# A nanobody against a Bacillota metal-binding protein

The starting design was a 125-residue nanobody that lay against a metal-binding protein from Bacillota, using all three CDR loops and part of its framework. All structures and binding effects described here were computed, not measured.

Target: MEYSVENFKVQAKKFGFSNASELNTNALVFMPEVRQMCNSDLCHSYNKNWMCPPAIGSLENASQKVKDYSFGMIVQTTAQMEDEFDYETIQSTETKHKHNFQKLITELKKEYPEILPMSSGTCSICNKCTYPEQPCRFPDKAFGSMESYGLWVSKVCELSSIPYYYGKNTLTFTSCYLLK

Starting nanobody: EVQLVESGGGVVQPGRSLRLSCAASGFTFKYSSMHWVRQAPGKGLEWIGNILSLGLTDYNPSLKSLVTISRDDSTNTLYLQMNSLRAEDTAIYYCARDSGFSMSIPNVPAYLDSWGKGTLVTVSS

Numbering runs sequentially along each chain and follows no antibody scheme. In CDR2, Leu52, Leu54 and Leu56 covered the target's Glu33, Gln36, Met37 and Trp152, while Asp58 hydrogen-bonded to target Ser154. CDR3 reached the target's Glu84, Glu147 and the strand residues Leu171 and Phe173. The framework leaned on the target loops bearing Glu84 and Tyr165, and CDR1 touched target Ser40.

## CDR1 and the target's Glu84–Phe85 loop

The first design combined Y31D in CDR1 with P109I in CDR3, and predicted affinity increased. Tyr31 had rested on target Ser40, whereas Asp31 only grazed it and nearby Leu42. Ile109 kept the proline's contact with target Glu84 and added Phe85, a natural partner for a branched hydrocarbon. The backbone of binder Ala110 gained a hydrogen bond to target Tyr87, while that of framework Trp47 lost one to target Tyr165. Neither mutation could be credited alone. Both entered the baseline, the best design so far and the parent of the next.

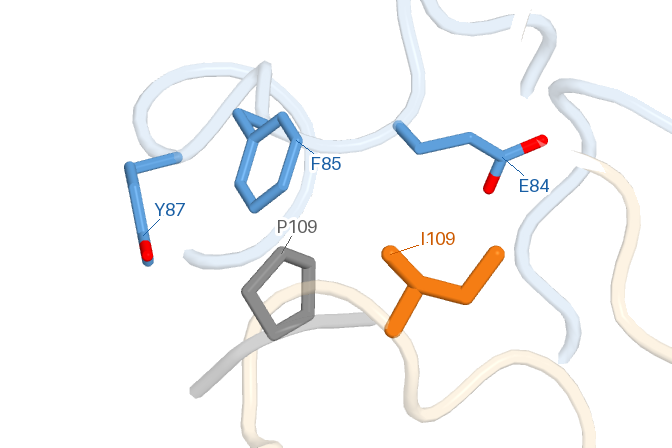
P109I beside target Glu84, Phe85 and Tyr87, with the old side chain gray, the new one orange and target residues blue. Throughout, dashed lines are the polar contacts of just the one model drawn; only those that persist from model to model count as bonds in the text.

## CDR2 at target Trp152 and Ser154

Pairing D58L with I109E made predicted affinity far lower, and the baseline stood. No reliable pose emerged, leaving only the old contacts to reason from. Leucine could not have supplied Asp58's hydrogen bond to target Ser154, and Glu109 would have brought a negative charge close to target Glu84. Either might have been responsible.

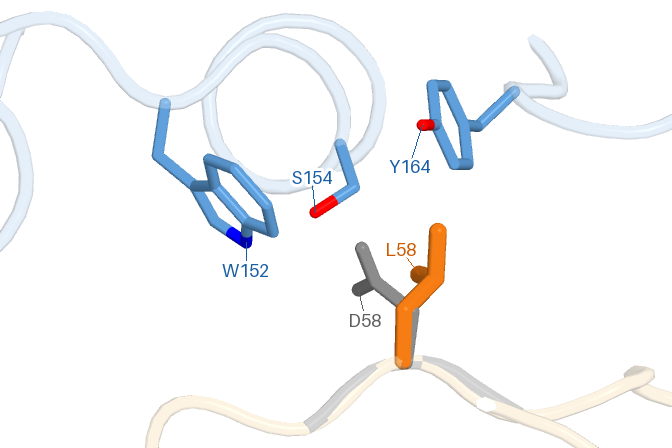
D58L laid onto the earlier pose, near target Trp152, Ser154 and Tyr164.

D58N with Y111N was also computed to be strongly unfavorable, and the binder again could not be placed with confidence. Asp58 had contacted target Trp152 and Ser154, whereas CDR3's Tyr111 had only brushed target Ile90. That made the lost carboxylate a plausible suspect, although the pairing left the question open.

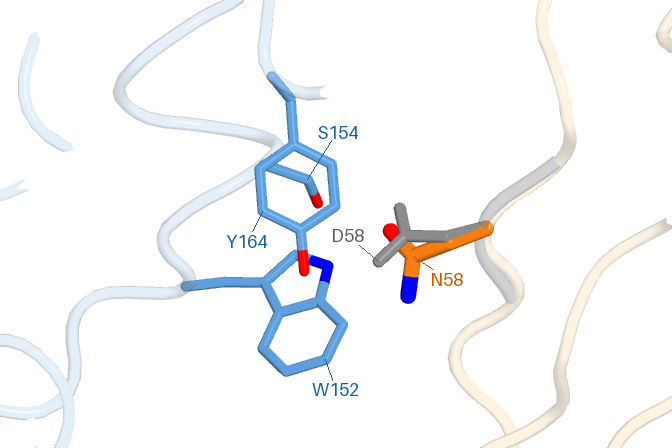
D58N superimposed on the earlier pose, with target Trp152, Ser154 and Tyr164.

## CDR3 across target Tyr165, Phe85 and Glu147

With N107S, the modelled interaction got stronger. Asn107 had lain against target Tyr165 and hydrogen-bonded to the backbone of target Thr170. Serine kept only the tyrosine contact, and binder Met103 lost a backbone hydrogen bond to target Tyr164. These losses did not explain the gain, though a smaller side chain may have let the loop settle more easily. Ser107 joined the baseline.

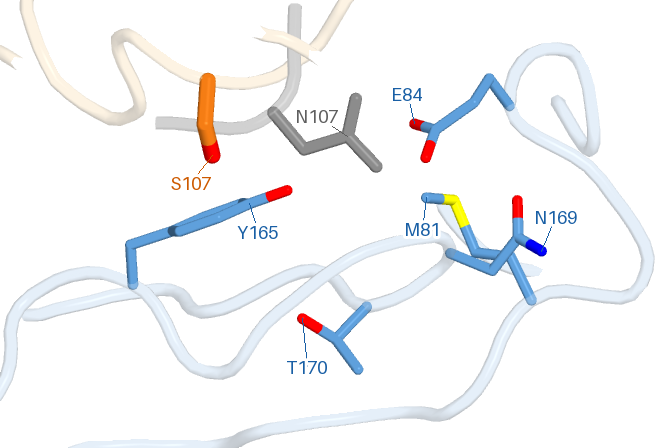
N107S among target Tyr165, Asn169 and Thr170.

Predicted affinity decreased with I109R. Isoleucine had touched both target Glu84 and Phe85, but arginine touched only Phe85, despite a charge that might have attracted the glutamate. The pose shifted, moving framework Leu45 from target Phe85 to Glu84 and Asn169, and separating binder Pro61 from target Tyr165. A long, charged side chain apparently suited this spot less well, and Ile109 stayed.

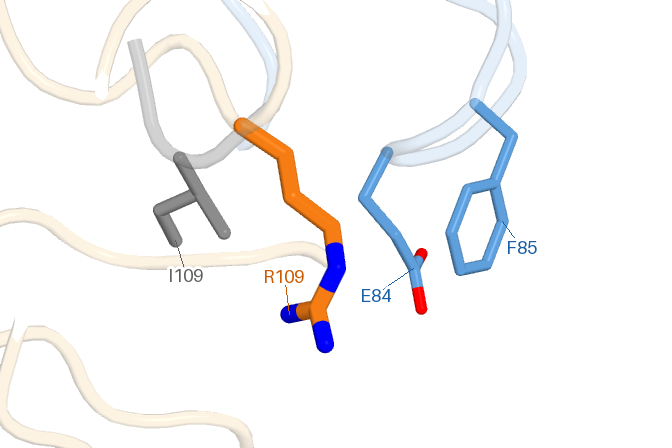
I109R next to target Glu84 and Phe85.

The design carrying D58Y and M103Y had a much weaker modelled interaction and no trustworthy pose. Met103 had nestled among target Met37, Glu147 and Trp152, and Asp58 had touched the same tryptophan. Two rigid rings may have crowded this region, or the bond from Asp58 to target Ser154 may have been missed. Neither mutation was kept.

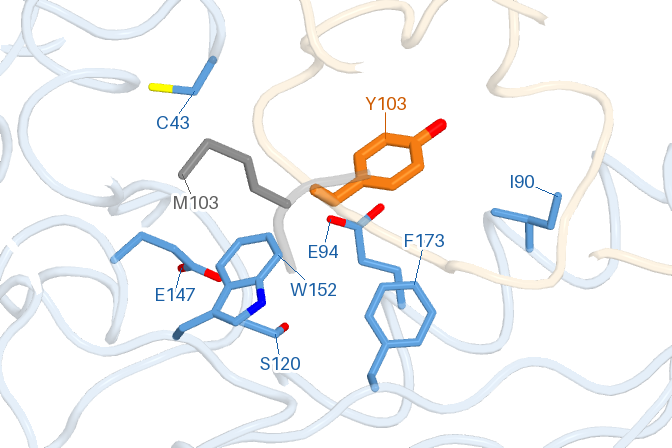
M103Y laid onto the earlier pose, with target residues including Glu147, Trp152 and Phe173.

I109L left predicted affinity essentially unchanged. Leucine held on to target Glu84 but lost Phe85, suggesting that aliphatic character mattered more than direct contact with that ring. The baseline retained isoleucine.

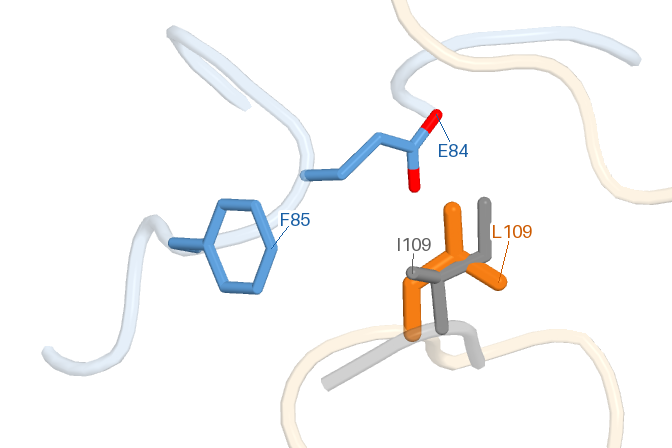
I109L alongside target Glu84 and Phe85.

Removing a side chain with M103G was computed to be unfavorable. Where methionine had pressed against target Met37, Glu147 and Trp152, glycine only skimmed the last two. It probably left space unfilled and may also have made the loop floppier.

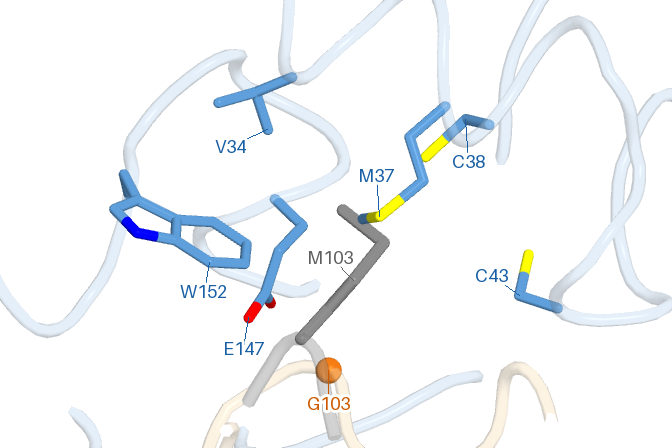
M103G amid target Val34, Met37, Glu147 and Trp152.

S104Q lowered predicted affinity. Ser104 had hydrogen-bonded to target Glu147 through both its hydroxyl and its backbone. Glutamine still touched Glu147 but bonded instead to the backbone of target Ser120 and Gly121, while binder Ile109 lost its contacts with target Glu84 and Phe85. The new bonds seemingly did not repay those losses, and serine remained.

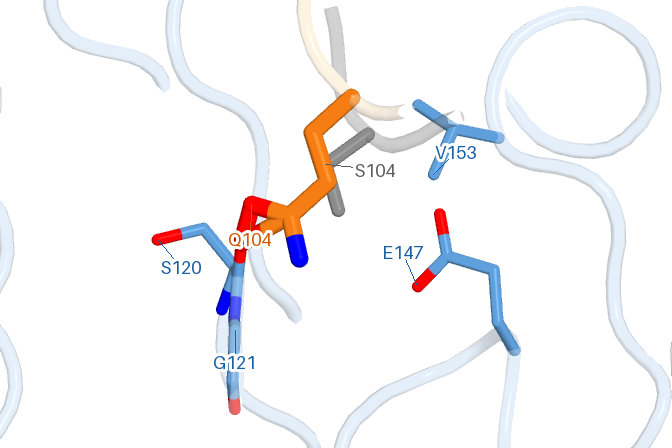
S104Q with target Ser120, Gly121 and Glu147.

The M103R design was computed to be about neutral, so methionine stayed. Arginine preserved contact with target Met37 and Glu147 while giving up Trp152. Its long aliphatic stem probably filled space that glycine could not, and its positive charge may have been comfortable near the glutamate.

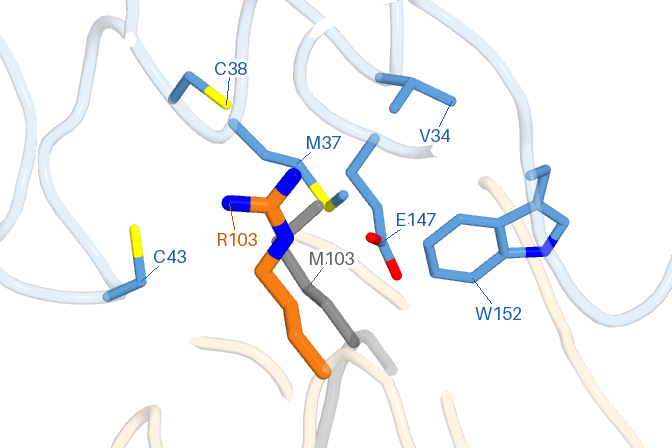
M103R surrounded by target Val34, Met37, Glu147 and Trp152.

When S107I and I109H were introduced together, predicted affinity decreased sharply. Ile107 touched target Tyr165 as serine had, while His109 kept target Glu84 but lost Phe85. Binder Leu45 and Ala110 also came off that phenylalanine, and binder Pro61 left target Tyr165. This wider loss of aromatic packing may have been costly, but it could not be assigned to either mutation.

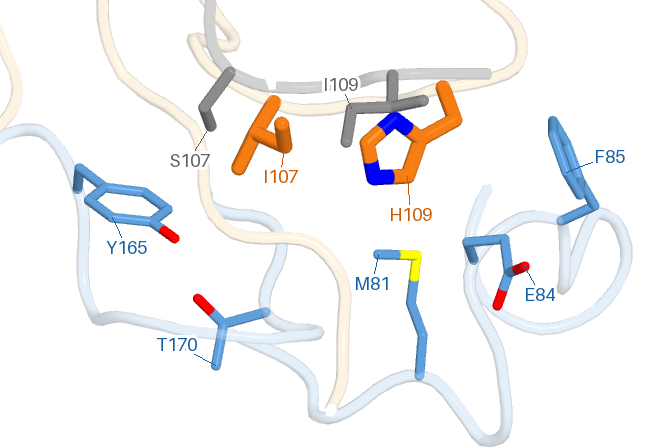
S107I and I109H near target Glu84, Phe85 and Tyr165.

On its own, S107L made the modelled interaction much weaker. Leucine kept target Tyr165 and added both packing and a backbone hydrogen bond with target Tyr164. Binder Ile109 lost target Phe85, but I109L had shed that contact harmlessly, so the contacts offered little explanation. Taken with the asparagine and isoleucine variants, the result suggested that position 107 preferred a small side chain. Serine was retained.

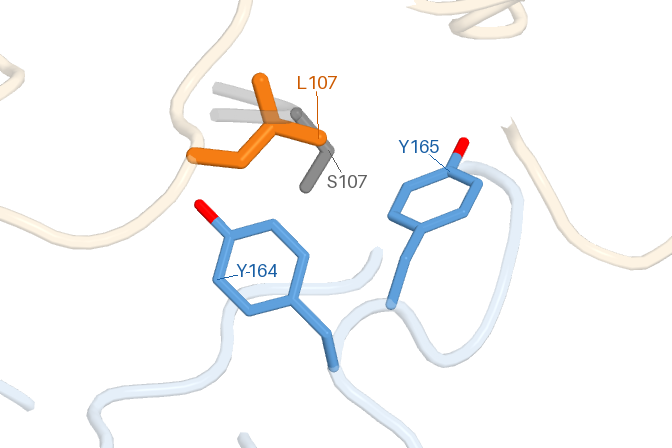
S107L against target Tyr164 and Tyr165.

## CDR2 on the target's Met37–Leu42 helix

Predicted affinity was far higher with L52Y. Leu52 had touched target Met37 and Trp152, whereas tyrosine lay against Met37 and Leu42. Its binder neighbors engaged the same helix: Ser53 gained hydrogen bonds to target Ser40 and Asp41, and Leu54 reached target Met37. The broad ring probably seated CDR2 better along the helix, outweighing the contacts that binder Asp58 and Met103 lost with target Trp152 and Met37, respectively. This design became the baseline.

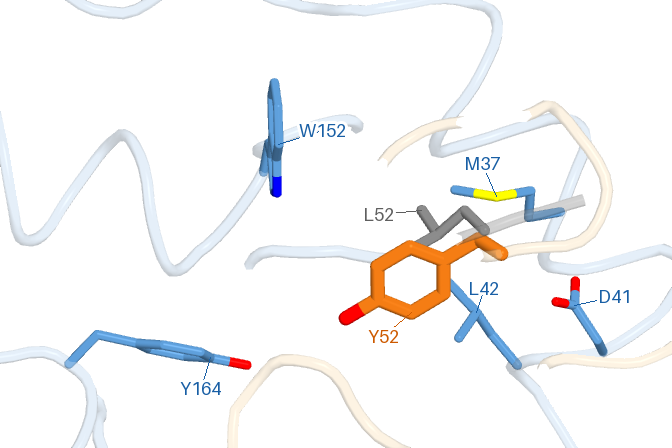
L52Y with target Met37, Asp41, Leu42 and Trp152.

## CDR3 between the target's helix and strand

Combining F101W with S104Y decreased predicted affinity. Phe101 had only grazed target Asp41 and Leu42, and tryptophan settled against target His44. In this baseline, Ser104 had hydrogen-bonded to target Glu147 and paired backbone to backbone with target Thr174; tyrosine replaced those bonds with packing against target Cys43 and Glu147. Binder Ser53 also lost its newly gained bonds to the helix. Added bulk at one or both positions may have disturbed CDR2, and neither mutation was carried forward.

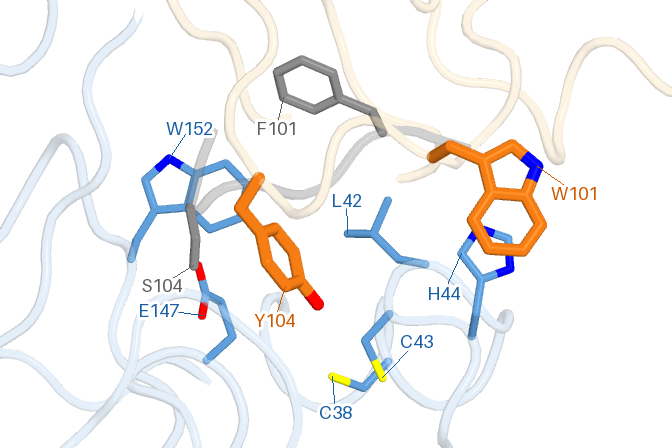
F101W and S104Y near target Cys43, His44 and Glu147, with the old binder laid onto the new pose.

S104Q, now on the Tyr52 baseline, made no appreciable difference to predicted affinity. Glutamine gave up serine's bond to target Glu147 but lay against target Ser120, Phe173 and Thr174, hydrogen-bonding to the threonine's backbone. Those strand contacts may have supplied compensation that the same mutation had lacked earlier. Ser104 stayed.

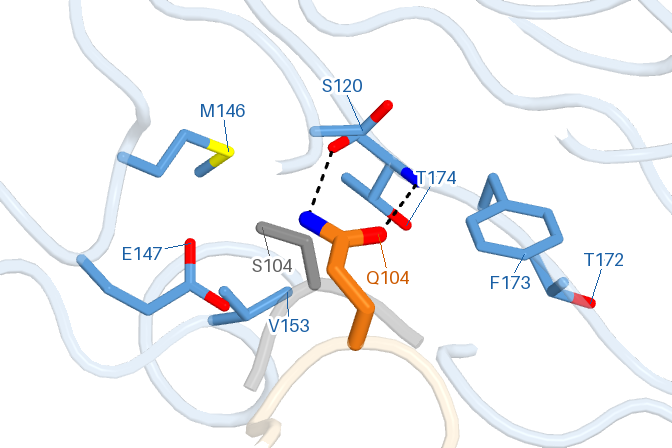
S104Q beside target Ser120, Glu147, Phe173 and Thr174.

With F101L, the modelled interaction held steady. Like phenylalanine, leucine made only glancing contact with target Asp41 and Leu42, and it also brushed target His44. The aromatic ring appeared dispensable, but the baseline was left as it was.

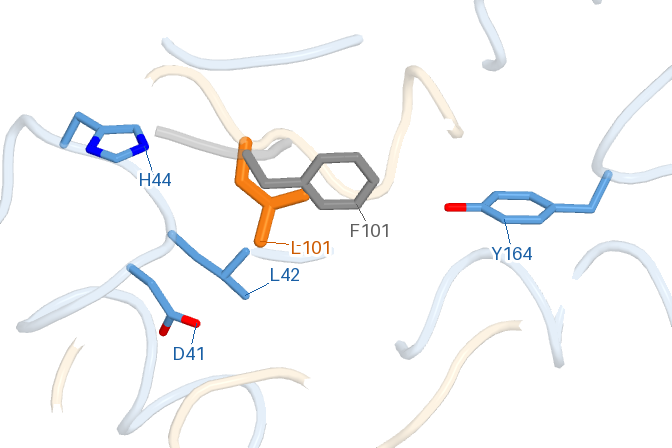
F101L near target Asp41, Leu42 and His44.

## The whole interface

The highest-ranked design carried Y31D, L52Y, N107S and P109I. It had a confidently modelled interface and far higher predicted affinity than the start.

Final nanobody: EVQLVESGGGVVQPGRSLRLSCAASGFTFKDSSMHWVRQAPGKGLEWIGNIYSLGLTDYNPSLKSLVTISRDDSTNTLYLQMNSLRAEDTAIYYCARDSGFSMSIPSVIAYLDSWGKGTLVTVSS

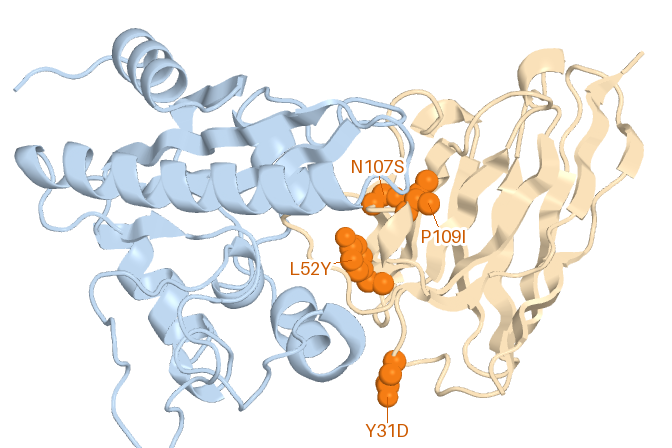
The final complex, with the target pale blue, the binder pale orange and side chains that differ from the start as orange spheres.

The predictions favored a binder with CDR2 seated on the target's Met37–Leu42 helix, using tyrosine at 52, hydrogen bonds from Ser53 and packing from Leu54 and Leu56. Binder Asp58, bonded to target Trp152 and Ser154, looked worth preserving, although it was only ever replaced alongside another mutation.

In CDR3, they favored a long, flexible side chain at 103, either methionine or arginine, near target Glu147. Serine was the safest choice at 104, where it could bond to that glutamate, and the best of those tried at 107, beside target Tyr165. Position 109 suited isoleucine or leucine against the target's Glu84–Phe85 loop, while 101 accepted phenylalanine or leucine.

The substitutions predicted to be worth avoiding were glycine at 103, a bulky hydrophobic residue such as leucine at 107, and arginine at 109. Glutamate or histidine at 109 and larger aromatics at 101, 103 or 104 were also suspect, though only on the evidence of paired mutations.